The surface to keep in view lies on FliT, the flagellar biosynthesis chaperone for FliD, from Shewanella. Our binder, a nanobody, covers two helical stretches and the loop between them, where hydrophobic side chains mix with polar and charged ones. Every structure and binding effect here comes from prediction, and none from measurement.

The target sequence: MDTNLETTNAKIEDLLNQIEQTAAENDDSDKLVLLLLDSIRERQISIDSMINDAVDDTFAPSLSKQLKLTESFSRRASQIMSHRQNLLNLKRTHQRQVKVYQNIDANR

The starting nanobody: QVQLVESGGGLVQAEGSLRLSCLVSGDIEHIYSMGWYRQAPGKQREFVARITYFGTTSYADSVRGRFTISKDNSKKTLYLQMGSLQPEDTAVYYCRLRSEGSYWGQGTQVTVSS

Co-folded model of the target and the binder:
Amino acid sequence: MDTNLETTNAKIEDLLNQIEQTAAENDDSDKLVLLLLDSIRERQISIDSMINDAVDDTFAPSLSKQLKLTESFSRRASQIMSHRQNLLNLKRTHQRQVKVYQNIDANR
Amino acid sequence: QVQLVESGGGLVQAEGSLRLSCLVSGDIEHIYSMGWYRQAPGKQREFVARITYFGTTSYADSVRGRFTISKDNSKKTLYLQMGSLQPEDTAVYYCRLRSEGSYWGQGTQVTVSS
């Protein structure tokens, strides 16, 4: 097992836990999401390296475990991103309303 | 039972093209890579191309730029698009699927005439 991969798995788990417990409107949440996405990319690179280095089936149980984690991480990340997209859509509706009022004020 | 069924091989003139297909049947979980290997007469089986779970592709130096591996998860099919074929590409081509076990197709003959 790649020790860098296990460290990355632990980091992703911690980031997911923090984001799931933090309001999406909080500025800290944006930073945590960026760190999560970077860590997921790093994890994919590590798993691809394991796959490319696997000359026999010795790593098959370890890789199967990693794909189960991938499914879990992907589901949780998708839920987070979907929630944040919904909030962005609400903000865009509010921002259009503010722009309408600003245009009215400017014409006074 | 997991089975790999290859198709698309045949006789083609140099500089021609072929598309190999590998249909995966049966229940299989957590496929971490799929790939193509080939074996010319009197030679060892050699790696040709691989695609990982994440879609990352790798190619042997001898085919890079000429061959393209891809997959269609909805059709459970792996492809190898082979272009600019040369007589040296003549071989039996094997599909390989790697998960908790390793599975091989029975191979499809590709013959490139000069």

Residues are numbered sequentially along each chain, without an antibody scheme. All mutations are in the nanobody, whose binding loops are CDR1, CDR2 and CDR3.

## Design 1: p.Arg98Tyr

We begin in CDR3, where Arg98 forms a salt bridge with target Asp57, rests against Ala54 and hydrogen-bonds to the backbone of Ala54 and Asp56. With tyrosine in its place, computed binding goes down sharply. No reliable binding arrangement emerges, perhaps because those polar anchors are gone. We keep the starting design.

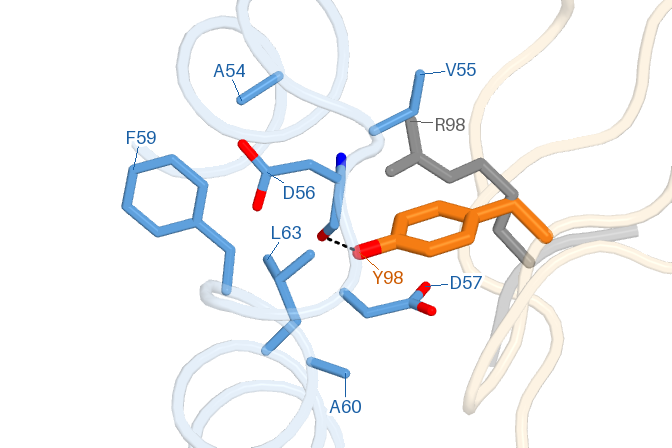
The p.Arg98Tyr site, with the old side chain gray, the new one orange, and target residues including Ala54, Asp56 and Asp57 blue. In every panel, a dashed line is a polar contact in that particular model; the text counts only contacts that most of the models share.

## Design 2: p.Arg98Tyr and p.Ser102Ile

Now the same mutation comes with isoleucine in place of CDR3's Ser102, which only grazes target Asp57. Predicted affinity increases over the start, and both mutations carry forward.

Tyr98 lies against target Ile51, Ala54, Asp57 and Leu63, and Ile102 against Asp56. Binder Tyr32 also gains hydrogen bonds to the backbone of target Ala60 and Ser64. Since only Ile102 separates this design from the previous one, it may steady CDR3 so that the ring can settle.

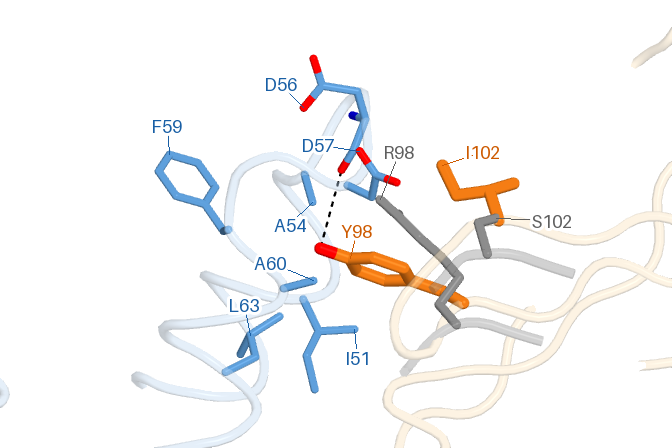
Mutations p.Arg98Tyr and p.Ser102Ile beside target Ile51, Ala54, Asp56, Asp57 and Leu63.

## Design 3: p.Ser58Lys

Ser58, in CDR2, has no lasting contact with the target. Lysine here is expected to hurt, so serine stays. The lysine finds no steady partner either, and although binder Glu29 gains a salt bridge to target Lys68, the contacts do not explain the decline.

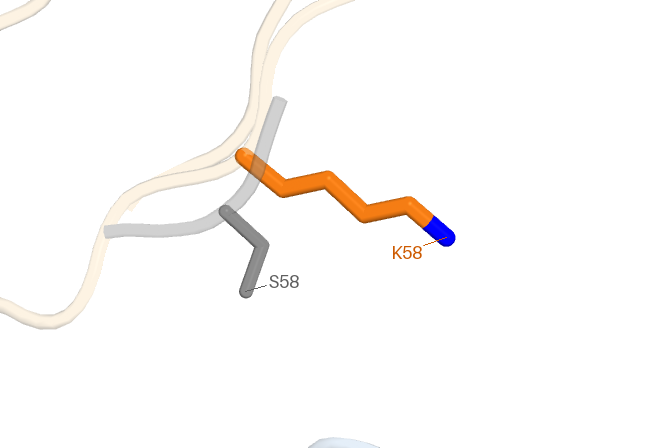
The p.Ser58Lys site, with no target residue near enough to draw.

## Design 4: p.His30Tyr

Over in CDR1, His30 touches target Leu67, Lys68 and Glu71, with a hydrogen bond to the glutamate. When it becomes tyrosine, computed binding goes up, making this the best design so far.

Tyr30 keeps all those contacts. Elsewhere, binder Glu29 pairs with target Lys68, and binder Phe54 reaches target Leu67. The larger ring probably fits this helix more snugly.

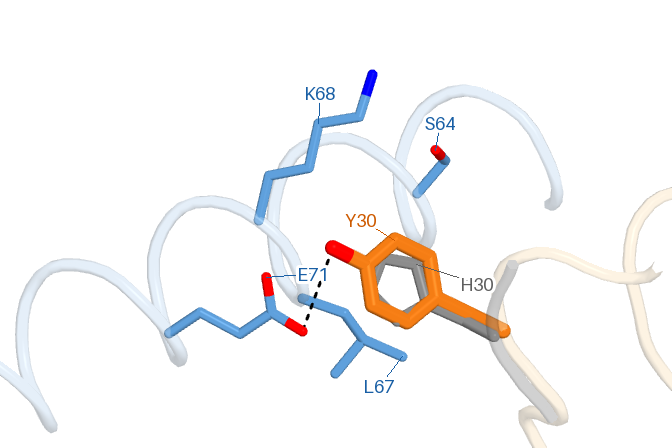
Mutation p.His30Tyr beside target Ser64, Leu67, Lys68 and Glu71.

## Design 5: p.Tyr32Phe

Nearby, Tyr32 sits among target Ile51, Ala60, Leu63, Ser64 and Leu67, hydrogen-bonding to the backbone of Ala60 and Ser64. Phenylalanine takes away just its hydroxyl. Predicted affinity increases, and we carry the mutation forward.

The ring keeps its neighbours without the hydrogen bonds, and binder Tyr30 now touches target Ser64. Burying a hydroxyl means stripping water from it, and in this largely hydrophobic spot the bonds may not repay that cost.

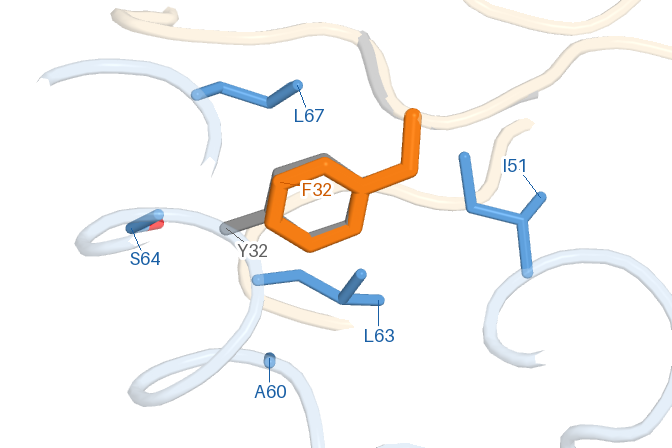
Mutation p.Tyr32Phe among target Ile51, Ala60, Leu63, Ser64 and Leu67.

## Design 6: p.Tyr30Glu and p.Ser58Asp

Tyr30 now spans target Ser64, Leu67, Lys68 and Glu71, while Ser58 brushes Asn52. Make both acidic, and computed binding goes down, so neither mutation stays.

Glu30 retains only the Leu67 contact, and Asp58 has no steady partner. Lost ring packing or repulsion from the target's acidic residues could be responsible, but we cannot separate the two mutations.

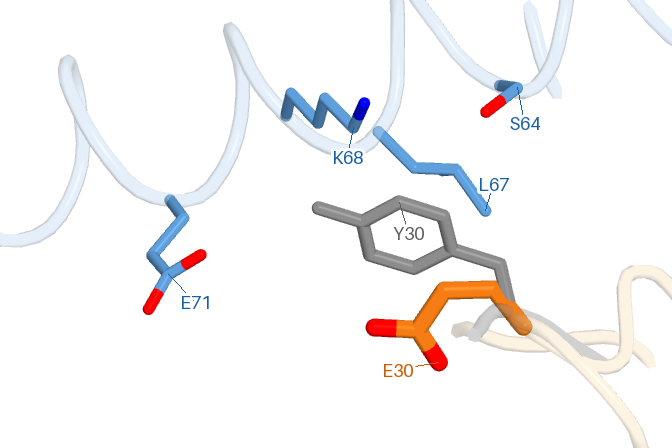
Mutation p.Tyr30Glu near target Ser64, Leu67, Lys68 and Glu71.

## Design 7: p.Tyr98Ser

Back in CDR3, Tyr98 covers target Ile51, Ala54, Asp57 and Leu63. Serine, which offers a hydroxyl without the ring, is expected to hurt badly. It makes no sustained contact, presumably being too short to reach this patch.

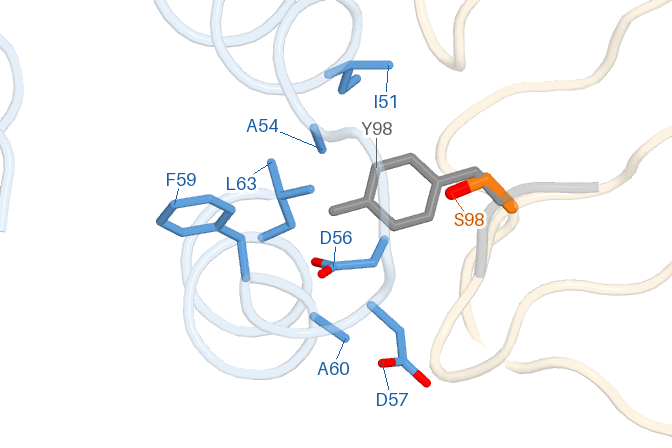
Mutation p.Tyr98Ser with target Ile51, Ala54, Asp57 and Leu63.

## Design 8: p.Phe32His

Histidine next replaces Phe32, whose target neighbours include Ile51, Leu63 and Leu67. Predicted affinity decreases steeply, and the nanobody cannot be placed with confidence. A smaller, more polar ring is likely a poor match for those hydrophobic side chains.

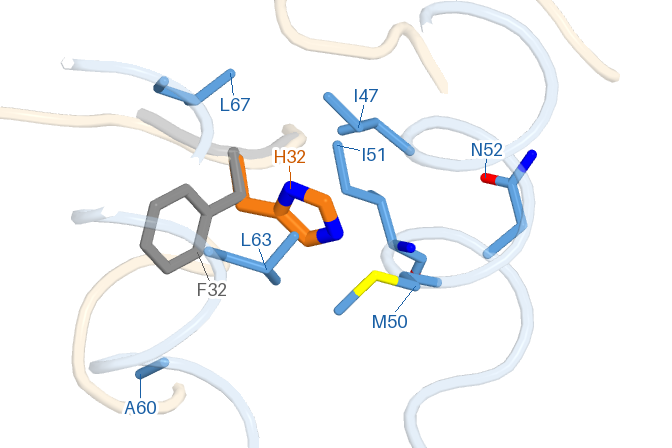
Mutation p.Phe32His, overlaid on the earlier design's pose, near target Ile51, Leu63 and Leu67.

## Design 9: p.Thr52Trp

In CDR2, Thr52 hydrogen-bonds to target Asp48 and nestles against both it and Ile51. With tryptophan there, computed binding goes down a long way, leaving no dependable model of the complex. The bulky ring may crowd the site, and it also removes the hydroxyl that suits Asp48.

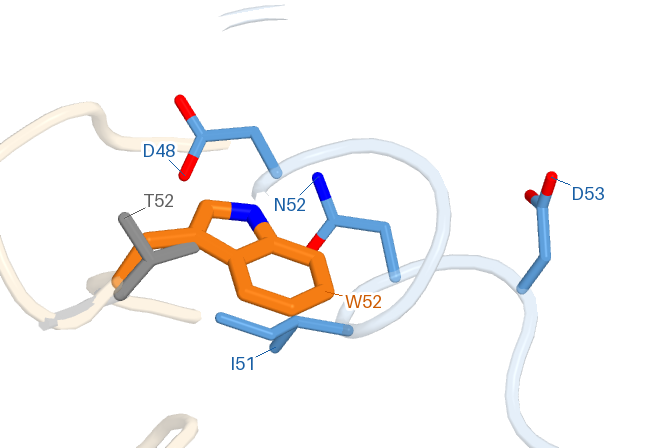
Mutation p.Thr52Trp, overlaid on the earlier design's pose, near target Asp48, Ile51 and Asn52.

## Design 10: p.Tyr98Arg

What if Tyr98, lying across target Ile51, Ala54, Asp57 and Leu63, returns to arginine? Predicted affinity decreases, so tyrosine stays.

Arg98 hydrogen-bonds to the backbone of target Ile51 and Asp56, but its original salt bridge does not return. Binder Glu100 gains a hydrogen bond to target Ser64, while binder Arg50 and Ile102 lose their packing against Asn52 and Asp56, respectively. In this background, packing seems worth more than the added polar contacts.

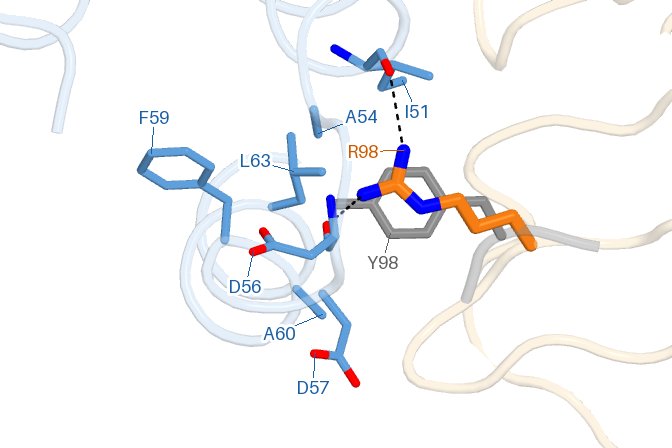
Mutation p.Tyr98Arg beside target Ile51, Asp56 and Asp57.

## Design 11: p.Phe54Ser

Phe54, in CDR2, reaches across both helical stretches, touching target Gln44, Ile47, Leu67 and Thr70. Shrinking it to serine is expected to hurt greatly.

Ser54 keeps Gln44 and adds a hydrogen bond to target Asp48. Binder Tyr53 picks up target Ile47, while binder Thr52 loses Ile51. The new contacts apparently cannot replace the ring's broad hydrophobic coverage.

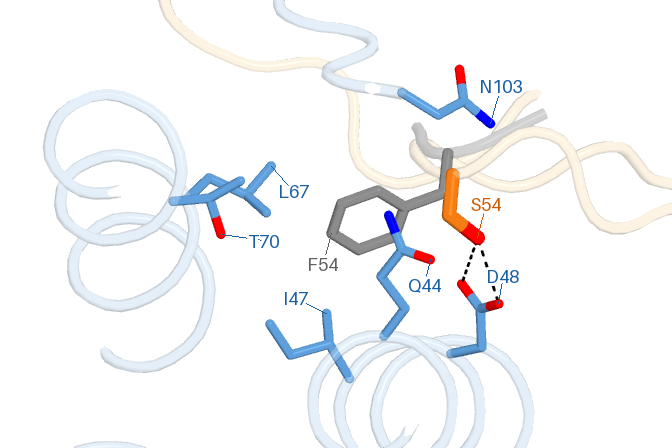
Mutation p.Phe54Ser with target Gln44, Ile47, Asp48, Leu67 and Thr70.

## Design 12: p.Phe32Pro and p.Ser99Asn

Proline replaces Phe32 amid target Ile51, Ala60, Leu63, Ser64 and Leu67, and asparagine replaces CDR3's Ser99, which skims Ala60. Computed binding goes down sharply.

Pro32 loses Ala60 and Ser64, and Asn99 hardly reaches Ser64. The nanobody shifts: its Ser58 and Tyr98 gain contacts with target Asn52 and Phe59, but Arg50 lets go of Asn52 and Tyr30 loses its bond to Glu71. Proline may distort CDR1, though either mutation could contribute.

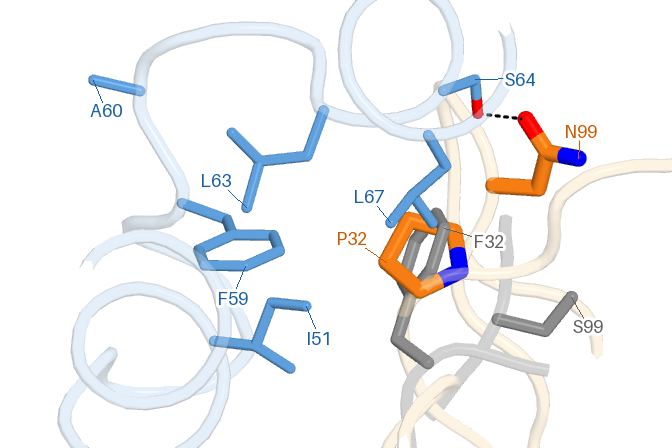
Mutations p.Phe32Pro and p.Ser99Asn near target Ile51, Ala60, Leu63, Ser64 and Leu67.

## Design 13: p.Tyr30Phe and p.Arg50Gln

Tyr30 hydrogen-bonds to target Glu71, while CDR2's Arg50 both bonds to and leans on target Asn52. With phenylalanine and glutamine in their places, predicted affinity is about unchanged, and the best design so far stands.

Phe30 keeps the packing without the hydrogen bond, and Gln50 does the reverse. Neither the hydroxyl nor the positive charge looks essential, unless opposing effects cancel.

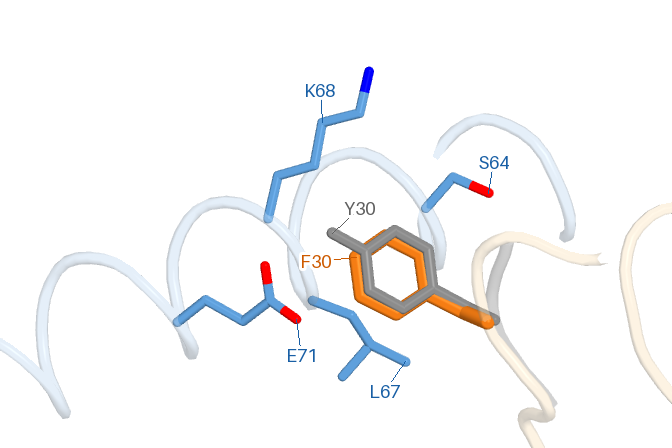
Mutation p.Tyr30Phe beside target Ser64, Leu67, Lys68 and Glu71.

## Design 14: p.Tyr98Phe

Here Tyr98 gives up its hydroxyl at the patch formed by target Ile51, Ala54, Asp57 and Leu63. Computed binding holds roughly level, and we retain tyrosine. Phe98 touches the same residues, suggesting that the ring does the work.

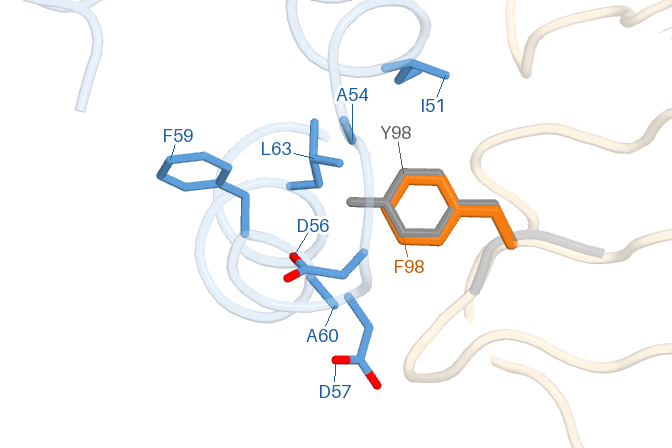
Mutation p.Tyr98Phe with target Ile51, Ala54, Asp57 and Leu63.

## Design 15: p.Tyr98Pro

At that same patch, Tyr98 becomes proline. The mutation is expected to hurt severely, and no convincing bound structure appears. Proline removes the aromatic surface and restricts the backbone, either of which could unsettle CDR3.

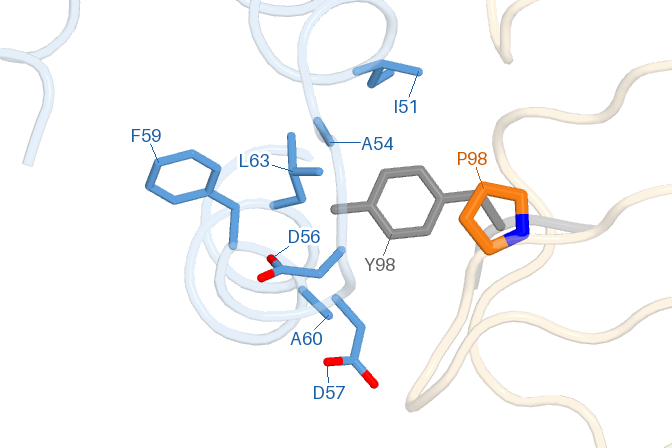
Mutation p.Tyr98Pro, overlaid on the earlier design's pose, near target Ile51, Ala54, Asp57 and Leu63.

## Design 16: p.Ser33Gly and p.Arg50Met

CDR1's Ser33, lightly touching target Ile51, becomes glycine, and Arg50, hydrogen-bonded to target Asn52, becomes methionine. Predicted affinity decreases drastically, and the nanobody's placement is uncertain. Methionine cannot supply the bond that arginine and glutamine make, and glycine may loosen the loop, but their separate effects are unknown.

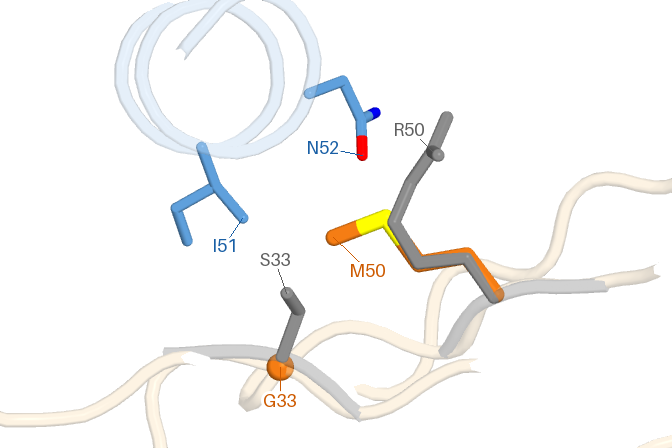
Mutations p.Ser33Gly and p.Arg50Met, overlaid on the earlier design's pose, near target Ile51 and Asn52.

## What this target wants

The best design overall is Design 5, carrying p.His30Tyr, p.Tyr32Phe, p.Arg98Tyr and p.Ser102Ile. Its interface is modelled with confidence, and its predicted affinity is far above that of the start.

Its sequence: QVQLVESGGGLVQAEGSLRLSCLVSGDIEYIFSMGWYRQAPGKQREFVARITYFGTTSYADSVRGRFTISKDNSKKTLYLQMGSLQPEDTAVYYCRLYSEGIYWGQGTQVTVSS

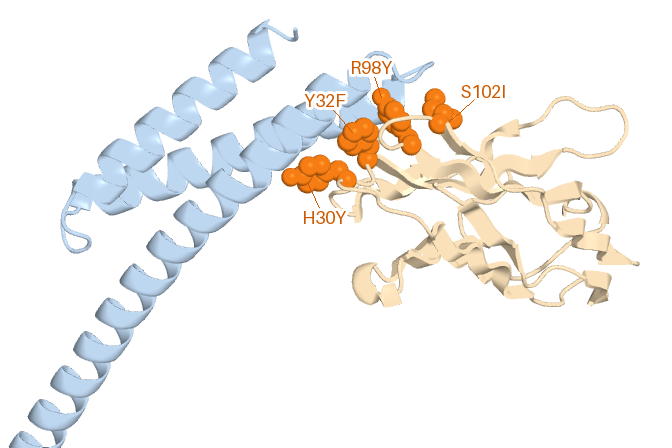
The final complex, with the target pale blue, the binder pale orange and the mutated side chains as orange spheres.

The predictions favor aromatic rings over the target's hydrophobic Ile47, Ile51, Leu63 and Leu67. That means phenylalanine at binder positions 32 and 54, tyrosine or probably phenylalanine at 30, and either ring at 98, accompanied by Ile102. Alongside these, they favor polar partners: Thr52 and Thr56 for target Asp48, and a hydrogen-bonding side chain at 50 for target Asn52.

They argue against serine at 54 or 98, histidine at 32, tryptophan at 52, proline in place of an interface ring and, more tentatively, charge at 58. On this surface, they generally favor keeping a ring well packed over gaining a hydrogen bond.